# Mutating a minibinder against a Nocardia nova HNH endonuclease family protein

The target was an HNH endonuclease family protein from Nocardia nova.

Target sequence: MPRAPRKCPAEGCETRITGRAYCPEHTEVWAGSTRGADDAEWRRVRLRVLDRDDGRCWMCRGDGADTVDHLTPKAAGGSDGLDNLAAIHDRAWPHCHRAKTALDRLAMARRWPPDRYRSAIGKLCSDLRKRREIGPR

Starting binder: VDRKREILEDYYYFFLFVIDDIEDEDEAEELLREAAEVLAEDFAGLSPRQYELLERLLELFREAVRARGRGGRGRRQRRIRRAFARFARALLA

Predicted structure:
């Protein structure tokens, strides 16, 4: 699908973007305001991953990803290396990261076998793709 | 407070995933129960009032699982959203 450029939705911003929820200057303001401390190194990593992935969410495969997910959670031993990081929707529809975060917490708390976890992640990805295609109400 | 709201919203979106996509009703109801227990653990336990509101919310999710394929989804979703807002207010106060 071709991706038409659009204006960054931040107030007063005229930067044109493709595939992202916000331009690089405003990504931190939106994505970081409720989700953690601002670390300049982590902000640079997030922007690199969003650029690498062309703003495409790894779960629903839609554009407009606004943050980065650890494929293997840090609490489960996942690294901060780029091979364990992928662009994902958090505050942007369909909120893939929020659903995944709760699934990860449940799976860890109940010590799910790896096969059960992978199956649940696959089902969640499929559902999130369908939600993206329907759109927010 | 902002972190607590984020955690709670993560569970809310997971509950919505369960009622929409876990086809087996027994499995869906078990996932709802397990996730609610872990939610309570994440908030270091709940007061009696908070548990009451959470249980009301869980009943609505269970009803949604059992009512799949029947009309009234919009009405059930509105009831769920209202019950979630009441629980969230009590939890985050």
């Amino acid at each position: 699908m071709p991706r038409a450029p659009r204006k960054c939705p931040a107030e007063g911003c005229e930067t044109r973007i493709t595939g992202r929820a916000y331009c690089p200057e405003h990504t931190e303001v939106w994505a970081g305001s409720t989700r953690g401390a601002d670390d300049a190194e982590w902000r640079r990593v997030r922007l690199r991953v969003l650029d690498r992935d062309d703003g495409r969410c790894w779960m629903c495969r839609g554009d407009g990803a606004d943050t980065v997910d650890h494929l293997t959670p840090k609490a489960a031993g996942g690294s901060d290396g780029l091979d364990n990081l992928a662009a994902i929707h958090d505050r942007a529809w369909p909120h893939c990261h929020r659903a995944k975060t709760a699934l990860d917490r449940l799976a860890m708390a109940r010590r799910w076998p790896p096969d059960r976890y992978r199956s649940a992640i696959g089902k969640l990805c499929s559902d999130l793709r369908k939600r993206r295609e329907i759109g927010p109400r | 407070v902002d972190r607590k709201r984020e955690i709670l919203e993560d569970y809310y979106y997971f509950f919505l995933f369960v009622i929409d996509d876990i086809e087996d009703e027994d499995e869906a109801e078990e996932l709802l129960r397990e996730a609610a227990e872990v939610l309570a653990e994440d908030f270091a336990g709940l007061s009696p009032r908070q548990y009451e509101l959470l249980e009301r919310l869980l009943e609505l999710f269970r009803e949604a699982v059992r009512a799949r394929g029947r009309g009234g989804r919009g009405r059930r979703q509105r009831r769920i959203r209202r019950a979630f807002a009441r629980f969230a207010r009590a939890l985050l106060a």

All structures and changes in binding described here were predicted by computer, and none was measured experimentally.

## 1. Phe14Val, Asp20Glu and Glu34Asp

Phe14Val, Asp20Glu and Glu34Asp gave a poorer predicted binder than the starting design, which remained the reference. On the binder's first helix, Phe14 had rested against target Ala102, Leu103 and Leu106, and Asp20 had paired with target Arg131. Glu34, on the second helix, had only grazed the target. The variant could not be placed reliably, but valine may have been too small to cover that hydrophobic patch.

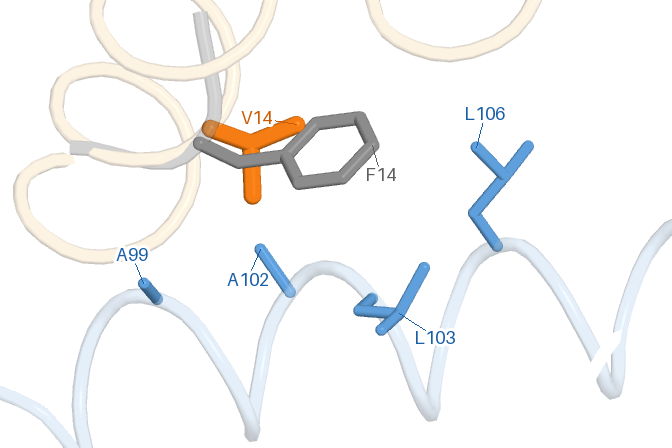
Phe14Val laid onto the earlier pose near target Ala102, Leu103 and Leu106, with the old side chain gray, the new one orange and target residues blue. Each close-up shows one of several predicted models, with close polar atoms joined by dashes; the text counts only contacts that most of the models share.

## 2. Glu34Trp

Glu34Trp alone lowered predicted affinity. The binder's glutamate had sat just within reach of target Leu106, Arg110, Trp112 and Arg116. No dependable complex emerged, so the cause was uncertain: the indole may have crowded this edge, or the nearby arginines may have favored a negative charge.

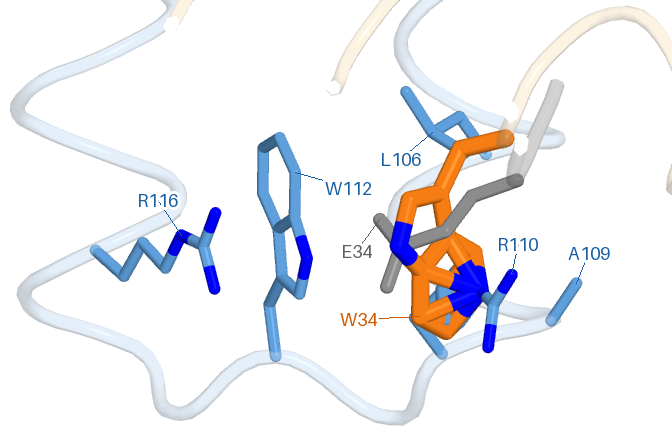
Glu34Trp beside target Leu106, Arg110, Trp112 and Arg116.

## 3. Phe14Ser, Val38Trp and Glu41Trp

With Phe14Ser, Val38Trp and Glu41Trp, computed binding went down sharply. On the binder's second helix, Val38 had fitted against target Leu106, Ala109 and Arg110, while Glu41 had formed a salt bridge with Arg110. The new arrangement was unresolved. Bulky rings there and a small polar residue in place of binder Phe14 could each have spoiled the fit.

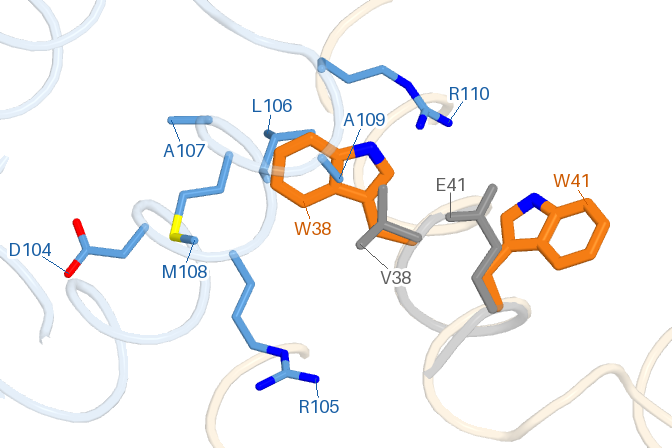
Val38Trp and Glu41Trp laid onto the earlier pose near target Leu106, Ala109 and Arg110.

## 4. Phe17Leu, Glu37Lys and Asp42Tyr

Phe17Leu, Glu37Lys and Asp42Tyr were expected to reduce affinity. Binder Phe17 had lain across target Lys123, Leu124 and Asp127, while binder Glu37 and Asp42 had paired with target Arg110 and Arg105, respectively. The model found no convincing placement, plausibly because neither new residue could form those salt bridges and lysine would repel arginine.

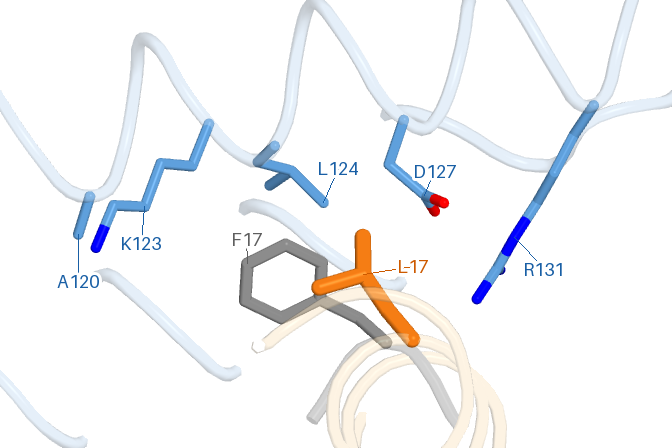
Phe17Leu laid onto the earlier pose near target Lys123, Leu124 and Asp127.

## 5. Glu9Leu, Asp10Phe and Val38Leu

Glu9Leu, Asp10Phe and Val38Leu made a much poorer predicted binder. Binder Glu9 had paired with target Arg98, and Asp10 had paired with target Arg35 while touching Arg98 and Thr101. The variant's position was uncertain. Hydrophobic groups may have suited this charged patch badly, though the longer side chain at binder position 38 could also have contributed.

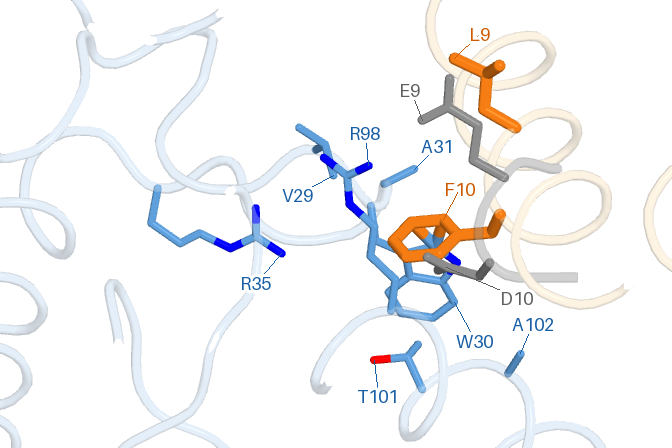
Asp10Phe and Glu9Leu near target Arg35, Arg98 and Thr101.

## 6. Tyr13Glu, Phe14Tyr and Glu37Asn

Predicted affinity was far lower with Tyr13Glu, Phe14Tyr and Glu37Asn. Binder Tyr13 had covered target His95, Arg98 and Ala99, next to the patch held by Phe14. No trustworthy complex was obtained. Possible costs included losing the ring at binder position 13, burying a hydroxyl at 14 and removing the charge at 37 that had paired with target Arg110.

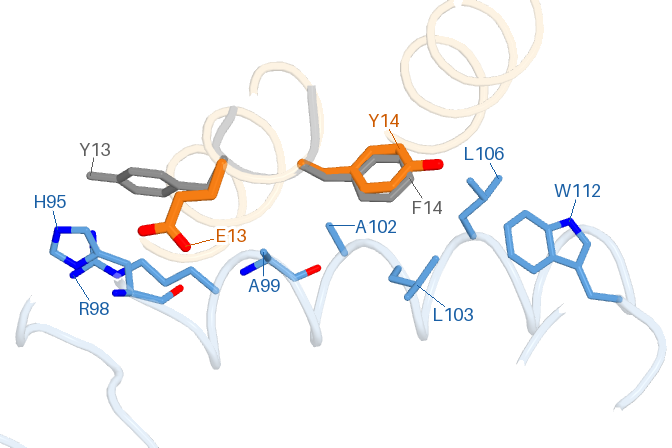
Phe14Tyr and Tyr13Glu laid onto the earlier pose near target His95, Arg98, Leu103 and Leu106.

## 7. Glu9Arg, Asp10Glu and Leu31Arg

Computed binding went down with Glu9Arg, Asp10Glu and Leu31Arg. The first two altered the binder acids that had paired with target Arg98 and Arg35. The third put a charge on the second helix, where leucine had touched target Trp112. Without a reliable model of the complex, these effects could not be separated.

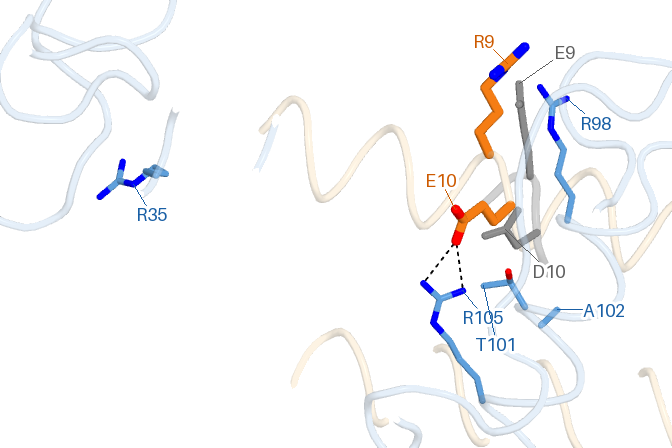
Asp10Glu and Glu9Arg near target Arg35, Arg98 and Thr101.

## 8. Ile22Leu

Ile22Leu produced a much better predicted binder, which became the reference. In the loop after the binder's first helix, isoleucine had hardly reached target Lys123, whereas leucine settled against it. Moving the branch outward may have improved the fit to lysine's hydrocarbon stem. Binder Glu6 also gained a salt bridge with target Arg91, so the benefit may not have been purely local.

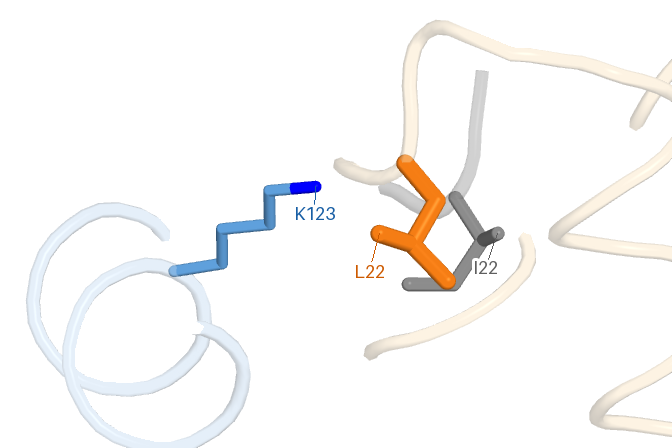
Ile22Leu beside target Lys123.

## 9. Glu9Arg, Asp10Ser and Phe17Tyr

Glu9Arg, Asp10Ser and Phe17Tyr lowered predicted affinity against the new reference. Binder Arg9 brought a like charge against target Arg98, and Ser10 exchanged the salt bridge to target Arg35 for a hydrogen bond to Arg98's backbone. Binder Tyr17 left target Lys123, Leu124 and Asp127 for Pro94, Leu128 and Arg131, hydrogen bonding to Pro94's backbone. Binder Glu6 lost its salt bridges too. The new contacts apparently did not repay the losses.

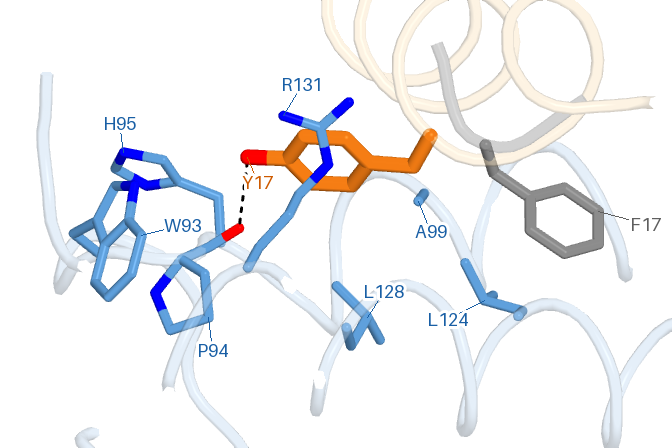
Phe17Tyr near target Pro94, Leu124, Leu128 and Arg131.

## 10. Asp21His, Glu34Lys and Asp42Glu

Asp21His, Glu34Lys and Asp42Glu were expected to reduce affinity greatly. In the reference, binder Asp21 had paired with target Lys130 while sitting near the like-charged Asp127. Binder Glu34 and Asp42 had paired with target Arg116 and Arg105, respectively. The variant had no well-defined placement; a lysine facing Arg116 was one plausible liability.

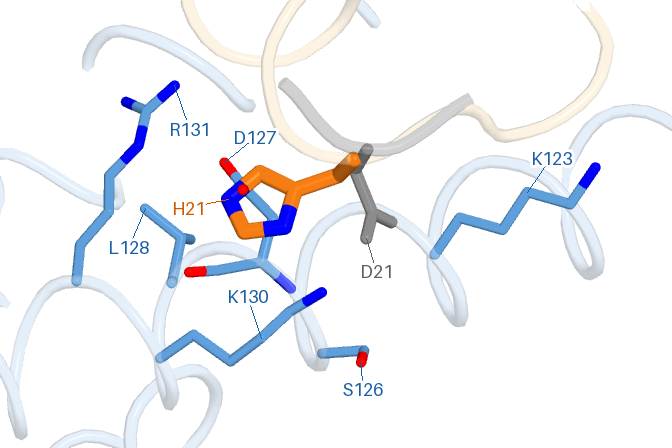
Asp21His laid onto the earlier pose near target Asp127 and Lys130.

## 11. Glu9Arg, Asp21Ser and Glu34Asp

Computed binding went up strongly with Glu9Arg, Asp21Ser and Glu34Asp, and all three were carried forward. Binder Ser21 gave up the salt bridge to target Lys130 but hydrogen bonded to Asp127, replacing a likely repulsion with an attraction. That was the most plausible benefit, although it was not isolated. Binder Arg9 lay against target Arg98 despite their like charges, Asp34 lost the pairing with target Arg116, and binder Glu6 and Asp10 lost salt bridges as well.

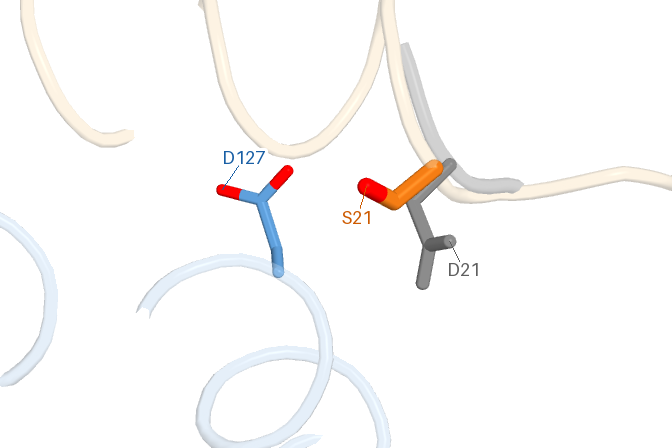
Asp21Ser beside target Asp127, with the old binder laid onto the new pose.

## 12. Asp20Gly, Ser21Glu and Glu41Lys

Asp20Gly, Ser21Glu and Glu41Lys yielded a poorer predicted binder than the updated reference. Binder Gly20 lost the salt bridge to target Arg131. Glu21 reached target Lys130 but again set an acid beside Asp127, and Lys41 faced target Arg110 with a like charge. The binder shifted, and its Leu31 left target Leu106. Mismatched charges probably contributed.

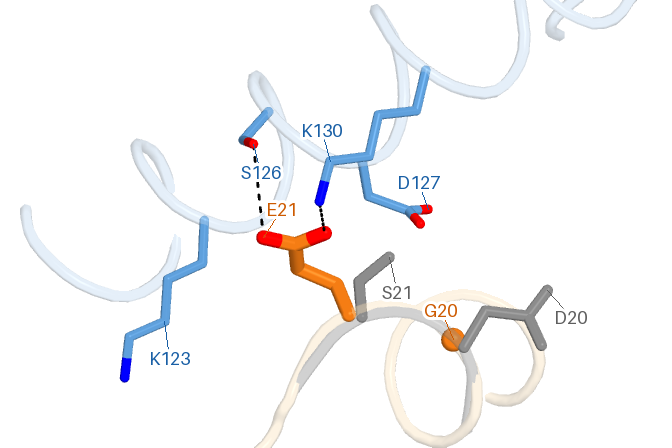
Ser21Glu and Asp20Gly near target Asp127 and Lys130, with the old binder laid onto the new pose.

## 13. Asp10Ser

Predicted affinity was lower with Asp10Ser alone. Both binder side chains touched target Arg98 and Thr101, so the contacts did not explain the drop. Aspartate's charge may have helped offset the neighboring arginines even without a salt bridge.

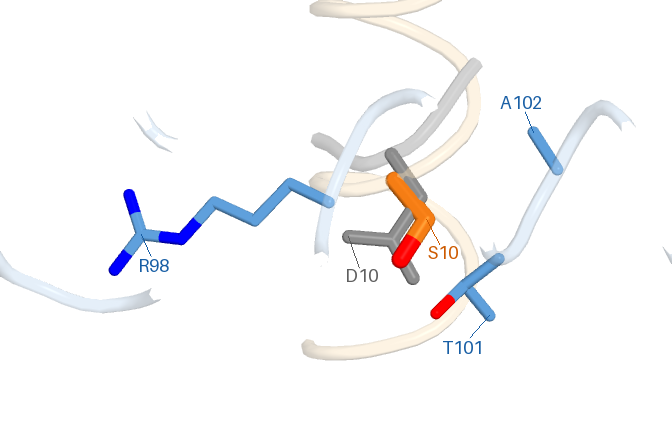
Asp10Ser near target Arg98, Thr101 and Ala102.

## 14. Val38Tyr, Glu41Trp and Ala44Thr

Val38Tyr, Glu41Trp and Ala44Thr sent computed binding far down. Binder Ala44, in a loop, had made no lasting contact, whereas Val38 and Glu41 had both met target Arg110. As in step 3, large rings at these two positions came with an unresolved complex, suggesting limited room or a need for the acid.

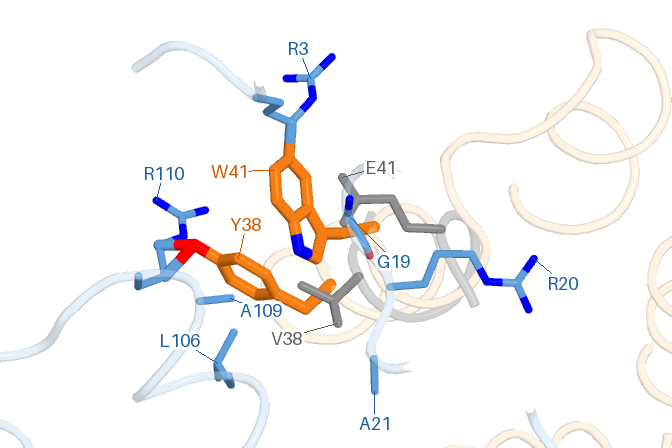
Glu41Trp and Val38Tyr near target Arg20, Leu106, Ala109 and Arg110.

## 15. Asp20Trp, Leu22Glu and Ala44Asn

Asp20Trp, Leu22Glu and Ala44Asn were expected to reduce affinity. Binder Trp20 leaned on target Arg131 without the salt bridge, Glu22 left target Lys123 to pair with Lys130, and Asn44 hydrogen bonded to target Arg20. Meanwhile, binder Phe17 moved off target Lys123 and Asp127, and Tyr13 lost target Ala99. Disturbing this packing may have outweighed the new polar contacts.

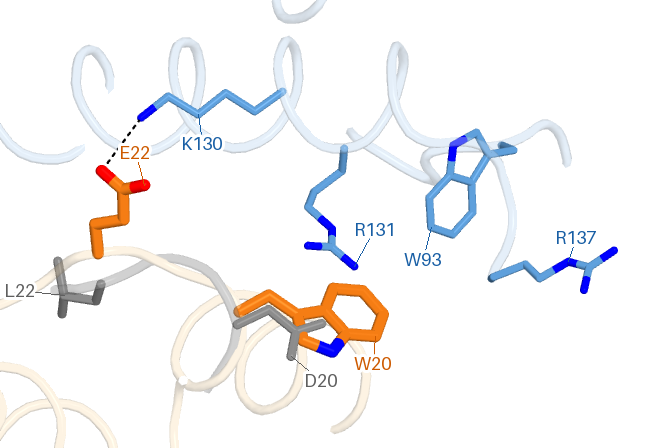
Asp20Trp and Leu22Glu near target Lys130 and Arg131, with the old binder laid onto the new pose.

## 16. Leu16Gln, Leu22Met and Phe43Gln

A much poorer predicted binder resulted from Leu16Gln, Leu22Met and Phe43Gln. Binder position 16 only brushed target Arg131 before and after, position 43 had no persistent partner, and Met22 lost target Lys123. The binder shifted, taking its Ile7 off target Arg105 and its Asp10 off target Arg98 and Thr101. The glutamines may also have weakened the binder's own hydrophobic packing.

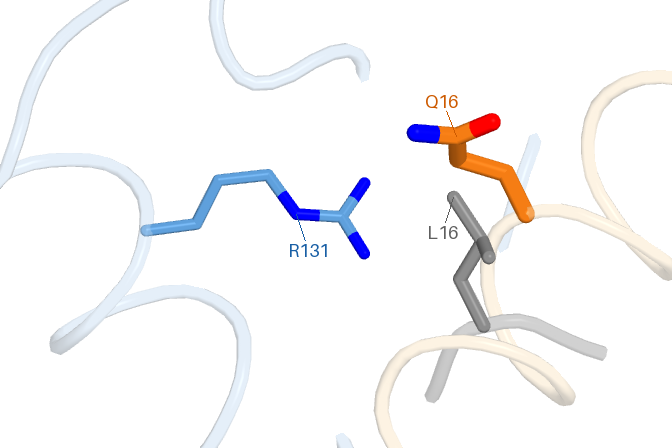
Leu16Gln beside target Arg131.

## 17. Arg3Phe, Tyr11Val and Asp42Tyr

Predicted affinity fell steeply with Arg3Phe, Tyr11Val and Asp42Tyr. All three binder positions had been near target Arg105: Arg3 as a like charge, Tyr11 lying against it and Ala102, and Asp42 as a salt-bridge partner. The complex could not be modelled with confidence. Losing the ring and the acid may have outweighed any relief from repulsion.

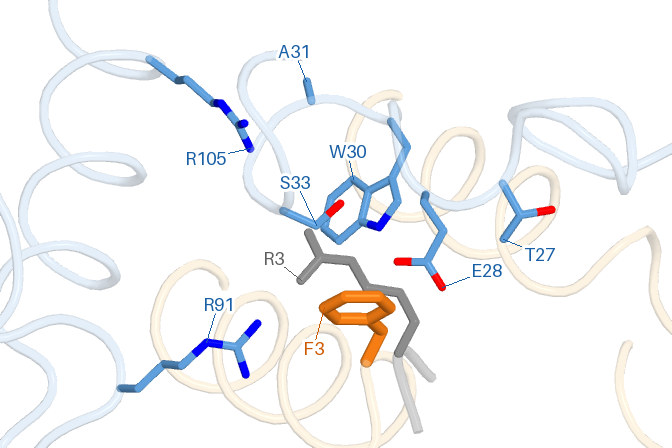
Arg3Phe near target Glu28, Trp30 and Arg105.

## 18. Arg9Glu

Arg9Glu left computed binding essentially unchanged, and the reference kept Arg9. Binder Glu9 regained its salt bridge with target Arg98, and binder Glu6 and Asp10 formed salt bridges too, while Val38 lost contact with target Arg110. The extra pairings brought no net benefit, perhaps because they were exposed to water. This suggested that the gain in step 11 had come from Ser21, Asp34 or both.

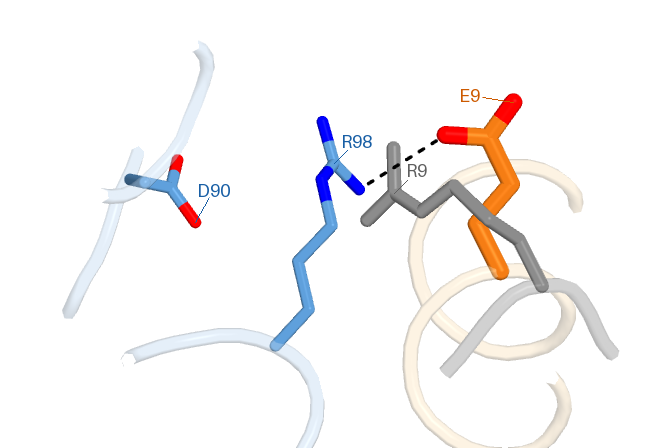
Arg9Glu near target Asp90 and Arg98.

## 19. Arg3Tyr, Asp20Gln and Leu91Ile

Arg3Tyr, Asp20Gln and Leu91Ile were expected to enhance affinity, and this variant became the reference. Binder Tyr3 rested against target Glu28, where arginine had been close to the like-charged target Arg105. Binder Gln20 held target Arg131 through a hydrogen bond instead of a salt bridge, and binder Arg73 no longer sat near Arg131. Ile91, on the fourth helix, made no consistent target contact. Reduced repulsion was a plausible explanation, but no mutation was tested alone.

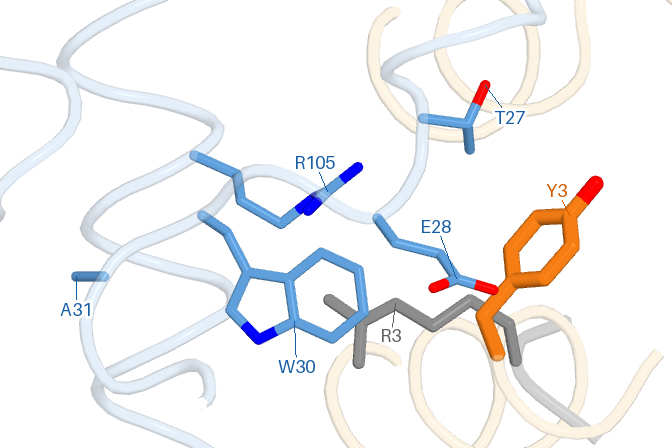
Arg3Tyr near target Glu28, Trp30 and Arg105.

## The resulting design

The best design came from step 19 and carried Arg3Tyr, Glu9Arg, Asp20Gln, Asp21Ser, Ile22Leu, Glu34Asp and Leu91Ile. It was a far better predicted binder than the start, with a confidently modelled interface.

Final binder: VDYKREILRDYYYFFLFVIQSLEDEDEAEELLRDAAEVLAEDFAGLSPRQYELLERLLELFREAVRARGRGGRGRRQRRIRRAFARFARAILA

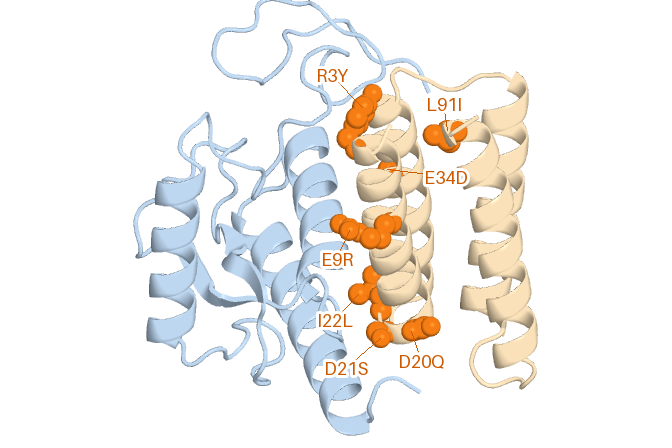
The final complex, with the target pale blue, the binder pale orange and side chains that differ from the start as orange spheres.

## What the predictions favored

The predictions favored an aromatic face on the binder's first helix: Tyr11 against target Ala102 and Arg105, Tyr13 against His95, Arg98 and Ala99, Phe14 against Ala102, Leu103 and Leu106, and Phe17 against Lys123, Leu124 and Asp127. On the second helix, they favored binder Leu31 and the compact Val38 around target Leu106, with binder Glu37 and Glu41 facing target Arg110 and Arg3, and binder Asp42 facing Arg105. These positions were changed only in combinations, so their individual importance remained uncertain.

Single mutations gave firmer support to binder Leu22 against target Lys123 and Asp10 beside target Arg98, while position 9 accepted either glutamate or arginine. The best design also had neutral hydrogen-bonding residues at binder positions 20 and 21, facing target Arg131 and Asp127, and tyrosine at position 3.

The predictions argued against tryptophan at binder position 34. More tentatively, they disfavored shrinking the aromatic residues, large rings at 38 and 41, lysines facing target arginines, and an acid beside target Asp127. Added salt bridges alone did not reliably raise predicted affinity.